# A nanobody against YbeY, mutation by mutation

The starting design is a 118-residue nanobody that sets all three CDR loops and some of its framework against the rRNA maturation RNase YbeY from Candidatus Harrisonbacteria. All structures and binding outcomes here are computer predictions, not measurements.

Target sequence: MKYGSVIVTEKKLEAYKKETAALVRRFLRLMGENDGYVEIYLVGNKFMEKNVLSFPAPNDVPRPDIKGKMLGEVYLNPIYIKSKKENFKYMLIHGLLHLLGYDHKRKTDRIVMEQKENELLVLLLDRQHPKKGKRT

Starting nanobody: QVQLQESGGGLVQAGGSLRLSCAGSGRTLSDFALAWFRQAPGKEREFVSSIGPVGQYTVYRDSVKGRFTIARDNAANAVYLQMNSLKPEDTAVYYCAAQEALDRNFYWGQGTQVTVSS

Folding the sequences together gives this model.
Amino acid sequence: MKYGSVIVTEKKLEAYKKETAALVRRFLRLMGENDGYVEIYLVGNKFMEKNVLSFPAPNDVPRPDIKGKMLGEVYLNPIYIKSKKENFKYMLIHGLLHLLGYDHKRKTDRIVMEQKENELLVLLLDRQHPKKGKRT
Amino acid sequence: QVQLQESGGGLVQAGGSLRLSCAGSGRTLSDFALAWFRQAPGKEREFVSSIGPVGQYTVYRDSVKGRFTIARDNAANAVYLQMNSLKPEDTAVYYCAAQEALDRNFYWGQGTQVTVSS
């Protein structure tokens, strides 16, 4: 089963492709989206001066080329993310959660989404943090 | 808050060409995914083509592939549909649509009539 595709729009962004694909696959499995399909576009500042944008699959745009459940598109800018000293993997998880209907418009929704982001960051990216975080 | 206005429709002979334009106002379209739909009399509205906010990924319904080309021009705040090799079955009202990030719904234009005579 295919989890989707990672499209690199600039040669310098190729270094992020393998990591992105691996994280997307693990994310979909953990979230129970076994038939899910996503498209990730790795872009630079020329196309977008933001860290991440998500476009959940609209009801009226058929994708007959996709076998499975089209969840949507995420546009991710590693150059911008690095320049703002943000976490690339966290931003990808953030974008993917939006495709599943999480949002942060209300304070309570933001808290739920942030808790899920932090949980997934630990579970997907760093198994060396299964402990309770003694740093505070 | 974004308003869309189509233009460029009209009457054309089979085999001819038309270029549809859709101008955005109220907000810039640069962060929007953009699409064209069409509706023939007595039929449901159907997808024609879409283009992502970056302008690199396009989707076409099978019946228009190779004949129609969608393009966006963020400086002009517009999206276009170049329609070549037109057929009578392409006769419809064509609608421009825009999708904001995080939204599953479209903003819609009012439509422009395309009529292809045999």

Numbering is sequential along each chain, with no antibody scheme, and residues are the nanobody's unless assigned to the target. Ala33, Pro53, Gln99 and Ala101 surround target Phe55, while Asp31 forms a salt bridge with target Lys50. CDR2 covers target Tyr41, Phe47 and Tyr75, and CDR3 follows the target's Ser54 strand into the next loop.

## The CDRs around target Phe55 and Tyr75

Grafting Tyr57 to Phe and Gln99 to Met onto the starting design loosens its predicted grip. Tyr57 hydrogen-bonds to target Arg63 and Asp65, and Gln99 to the backbone of target Pro56. Removing their polar groups may be the cost, but the mutant has no reliable pose, and neither mutation can be blamed alone.

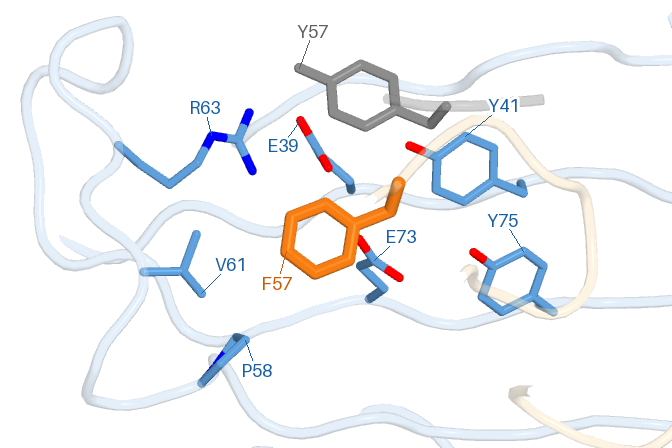
Tyr57 to Phe near target Tyr41 and Arg63, with the old side chain gray, the new one orange and target residues blue. Dashes in these pictures mark polar contacts in a single prediction; the text follows the consensus of the predictions, so the two can differ.

Gln99 to Ile makes for a worse predicted binder. Glutamine lies against target Phe55 and Pro58 while hydrogen-bonding to the target backbone, which an isoleucine side chain cannot do. That is a plausible cause, though the mutant's placement is too uncertain to check.

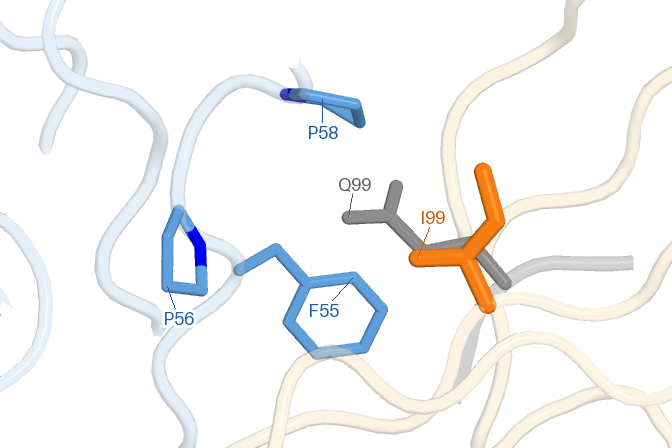
Gln99 to Ile beside target Phe55, Pro56 and Pro58.

The Ala33 to Ile mutant is predicted to bind more strongly than the start, and becomes the current lead. Both residues touch target Phe55, but isoleucine probably fills the space beside the ring better. Elsewhere, Tyr57 reaches target Thr9, while Phe47 and Val59 lose contacts with the target loop.

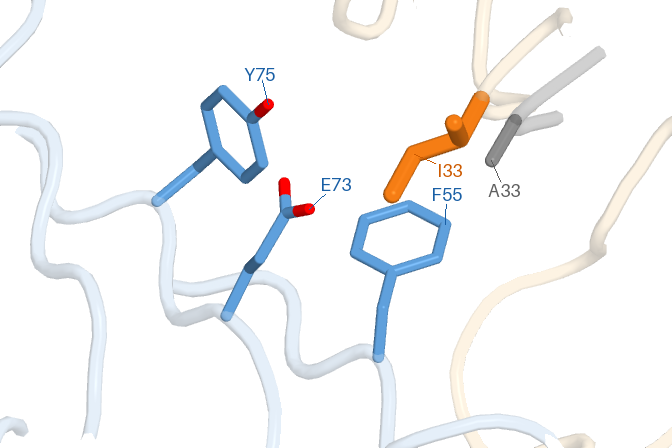
Ala33 to Ile among target Phe55, Glu73 and Tyr75.

I'd call Gly52 to Ala neutral for predicted binding, so glycine stays. The added methyl turns a glancing contact with target Tyr75 into proper packing, while Tyr57 leaves target Thr9. These changes may offset each other.

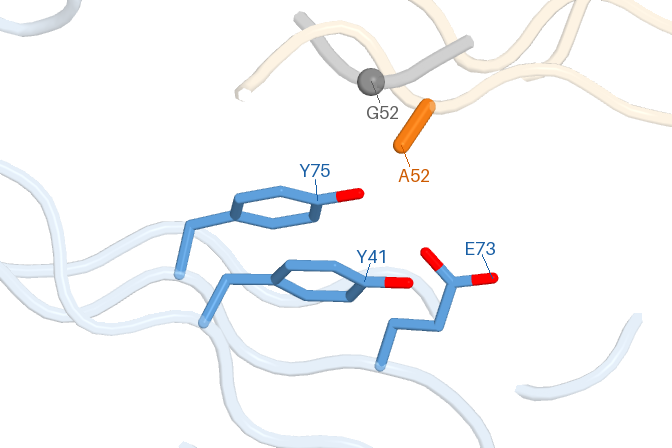
Gly52 to Ala near target Tyr41, Glu73 and Tyr75.

Putting Asp103 to Ile into the current lead leaves its modelled grip about the same, and it is not kept. Either residue only grazes target Pro56, which may be why losing the charge matters little.

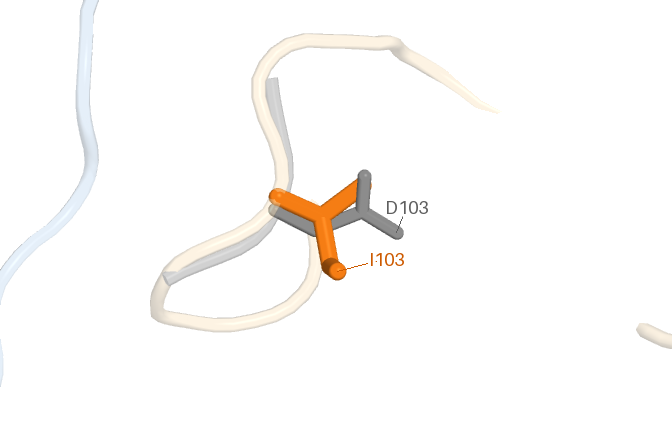
Asp103 to Ile, with no target residue near enough to draw.

Pro53 to Leu makes for a far better predicted binder, and joins Ile33 in the current lead. Leucine keeps the contacts with target Phe55 and Tyr75 and adds a backbone hydrogen bond to that tyrosine. Unlike proline, it has a backbone NH to donate, and its flexible hydrophobic side chain probably suits the rings. Asp31 also gains contact with the target's own Leu53, framework contacts shift, and Tyr57 leaves target Thr9.

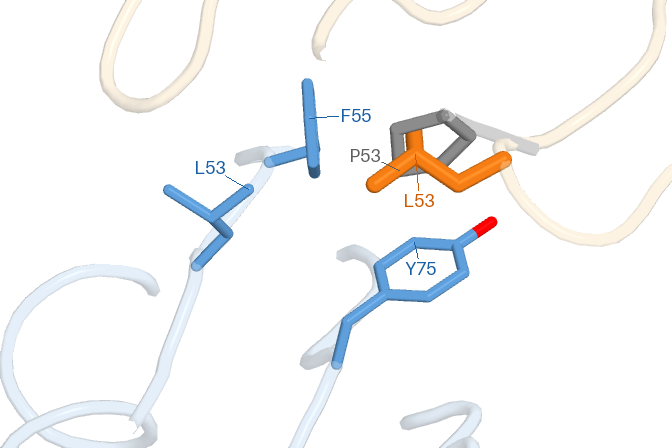
Pro53 to Leu beside target Leu53, Phe55 and Tyr75.

For the Val54 to Tyr mutant, computed binding is far weaker than the current lead's. Valine rests against target Thr9 and Phe47. Tyrosine keeps both and adds target Tyr41, but Asp31 loses target Leu53, suggesting that the large ring disturbs the fit.

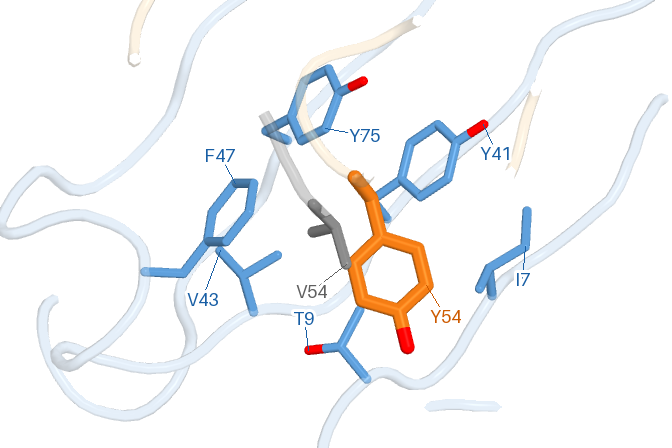
Val54 to Tyr among target Thr9, Tyr41 and Phe47.

## Polar contacts at target Lys50 and the target backbone

I'd call Asp31 to Gln neutral for expected binding, and the current lead stands. Glutamine gives up the salt bridge to target Lys50 but still touches target Leu53. The charge pair seems to add little, as is common for salt bridges exposed to water.

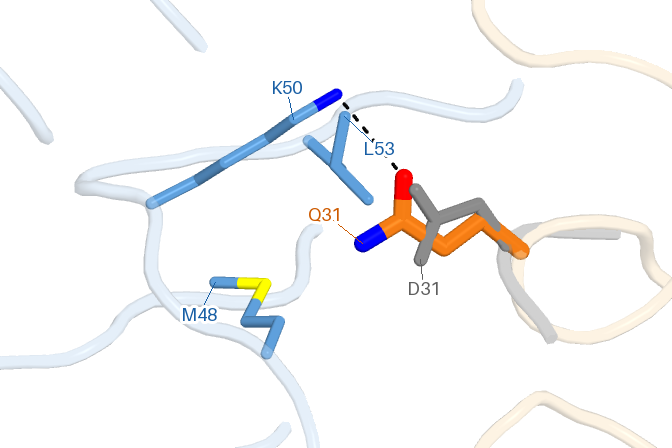
Asp31 to Gln near target Lys50 and Leu53.

Grafting Gln99 to Tyr onto the current lead greatly loosens its predicted grip. No dependable pose emerges, so the new contacts are unknown. Like methionine and isoleucine, tyrosine lacks glutamine's amide, which suggests that this site needs a slim donor for the backbone of target Pro56.

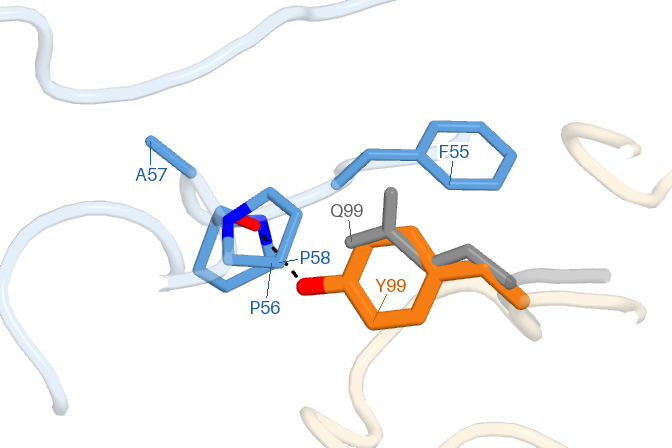
Gln99 to Tyr beside target Phe55, Pro56 and Pro58.

Arg104 to Trp makes for a worse binder in the prediction. Tryptophan still leans on target Pro56 but loses arginine's hydrogen bonds to the backbone of target Ala57 and Leu99. A rigid ring probably cannot match arginine's reach and multiple donors.

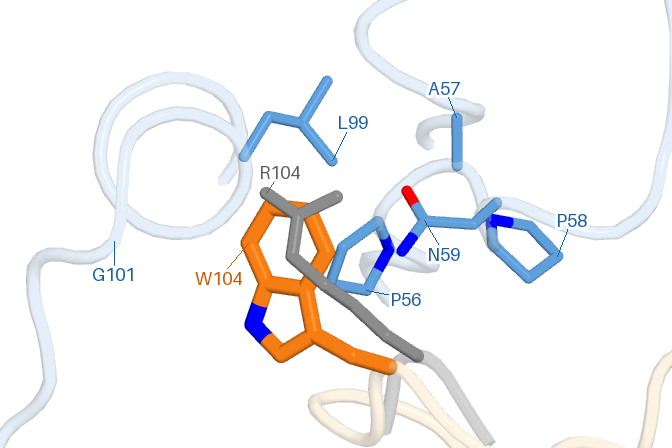
Arg104 to Trp near target Pro56, Ala57 and Leu99.

## The target's aromatic face

The Ile33 to Phe mutant's modelled binding is far weaker than the current lead's. The ring keeps target Phe55 and extends to target Pro58 and Glu73, while Asp31 loses target Leu53. The space apparently accepts more than alanine, yet is crowded by phenylalanine.

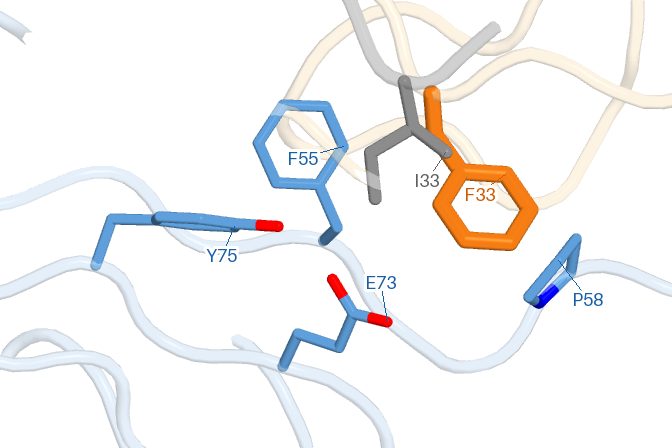
Ile33 to Phe among target Phe55, Pro58 and Glu73.

I'd call Ala101 to Phe a heavy loser for predicted binding. Both residues touch target Leu53 and Phe55, so the contacts do not explain the drop. There may simply be too little room for a ring.

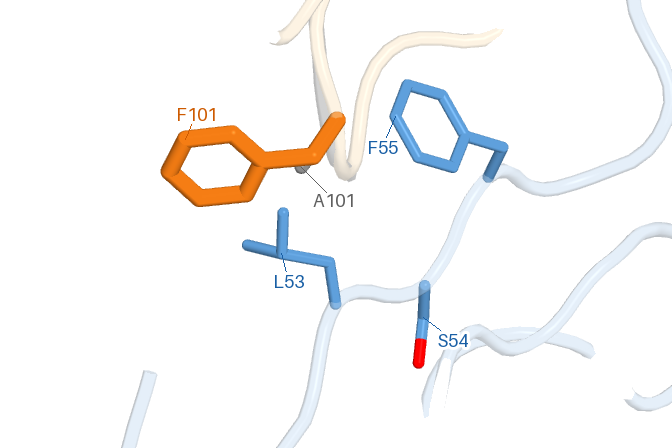
Ala101 to Phe beside target Leu53, Ser54 and Phe55.

Introducing Val54 to Leu loosens the current lead's computed grip. Leucine keeps target Phe47 and trades target Thr9 for target Tyr41, Val43 and Tyr75, while Asp31 again loses target Leu53. As with tyrosine, a larger residue touches more yet fares worse, so compact valine seems the better fit.

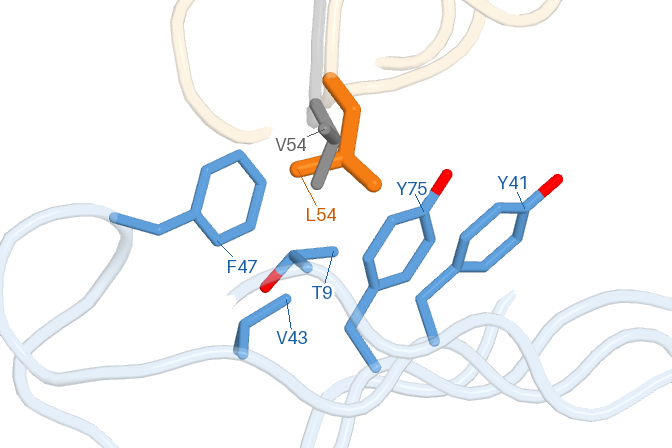
Val54 to Leu among target Thr9, Tyr41, Val43, Phe47 and Tyr75.

Gly52 to Tyr makes for a far worse predicted binder. Where glycine only brushes target Tyr75, tyrosine presses against target Tyr41 and Glu73 and hydrogen-bonds to target Arg63 and Glu73. Since alanine is tolerated, accommodating the ring probably costs more than these bonds repay.

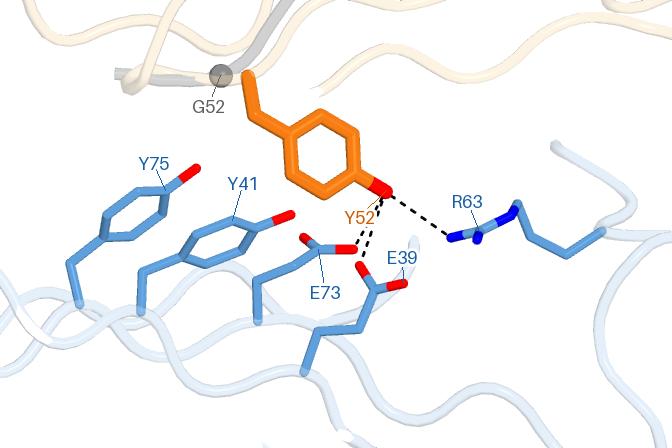
Gly52 to Tyr near target Tyr41, Arg63 and Glu73.

With Ile33 to Val and Leu53 to His together, expected binding is far weaker than the current lead's. Valine still touches target Phe55. Histidine loses that ring but keeps the packing and backbone bond with target Tyr75, and Asp31 loses target Lys50 and Leu53. Thinner hydrophobic cover on target Phe55 is a plausible cause, though neither mutation is isolated.

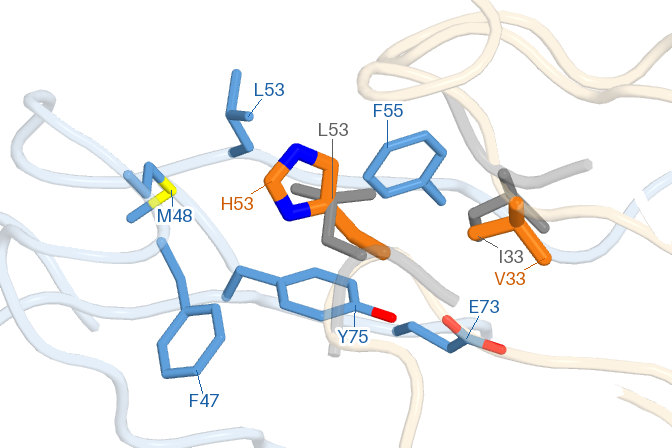
Ile33 to Val and Leu53 to His around target Phe55 and Tyr75.

## The interface rim and the target's Asp60 loop

I'd call Thr58 to Pro neutral for modelled binding, and it is not carried forward. Neither residue makes lasting contact with the target. Phe37 shifts from target Asp60 to target Val61, and Val54 gains target Tyr75, without evident benefit.

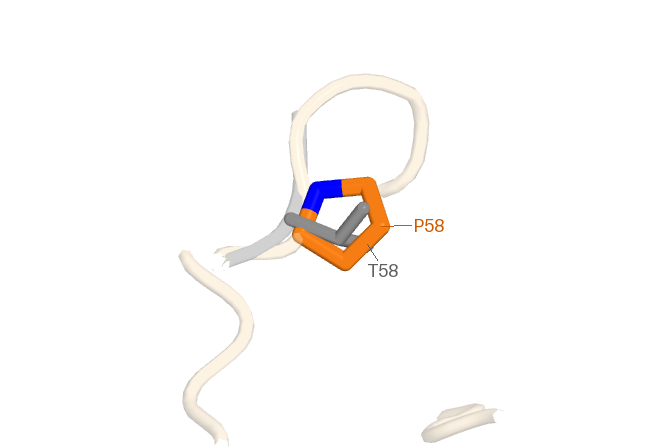
Thr58 to Pro, with no target residue close enough to show.

Grafting Asn105 to Thr and Phe106 to Tyr onto the current lead improves its predicted grip, and both are kept. Asparagine only skims target Asn59, whereas threonine sits against target Asp60. Tyrosine preserves the ring's contacts with target Pro58 and Val61 and adds a backbone hydrogen bond with target Asp60. Framework contacts rearrange too, and Tyr57 regains target Thr9. The pair may seat CDR3 better along this loop, but the credit cannot be divided.

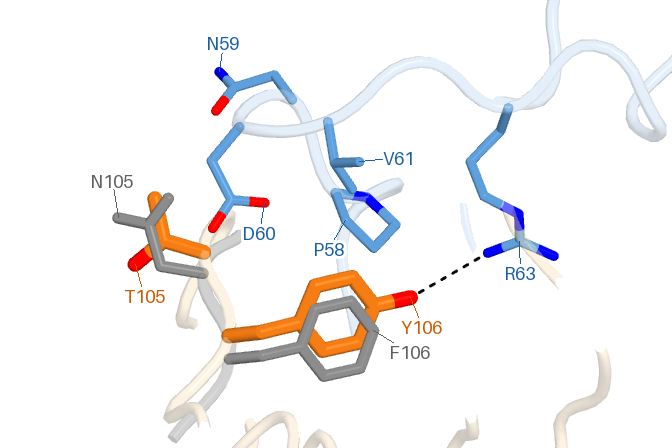
Asn105 to Thr and Phe106 to Tyr along target Pro58, Asn59, Asp60 and Val61.

## The whole interface

The best design carries Ala33 to Ile, Pro53 to Leu, Asn105 to Thr and Phe106 to Tyr. It has a confidently modelled interface and is predicted to bind far better than the start.

Final nanobody: QVQLQESGGGLVQAGGSLRLSCAGSGRTLSDFILAWFRQAPGKEREFVSSIGLVGQYTVYRDSVKGRFTIARDNAANAVYLQMNSLKPEDTAVYYCAAQEALDRTYYWGQGTQVTVSS

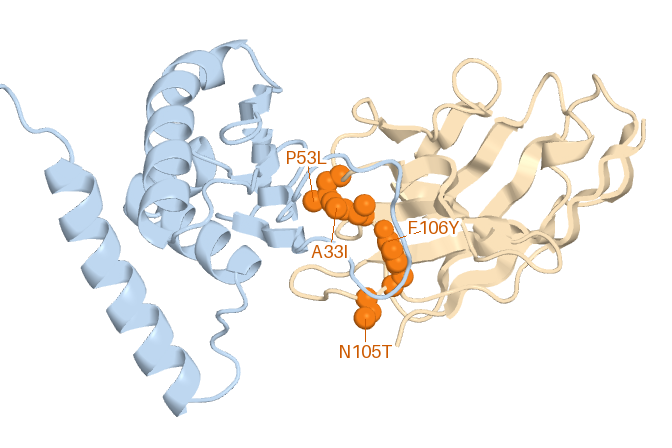
The final complex, with the target pale blue, the nanobody pale orange and side chains that differ from the start as orange spheres.

The predictions favor medium-sized aliphatic side chains on the target's aromatic face: Ile33 against target Phe55, and the nanobody's Leu53 against target Phe55 and Tyr75, with a backbone bond to the latter. They favor keeping Gln99 and Arg104 as donors to the target backbone, and pairing Thr105 with Tyr106 along the target's Asp60 loop.

The mutations tried at nanobody positions 31, 58 and 103 make little predicted difference. The main thing to avoid is excess bulk near the center, where aromatic residues at nanobody positions 33, 52, 54, 99 and 101 all sharply weaken predicted binding, even when they add contacts. There the predictions prefer glycine or alanine at 52, valine at 54 and alanine at 101.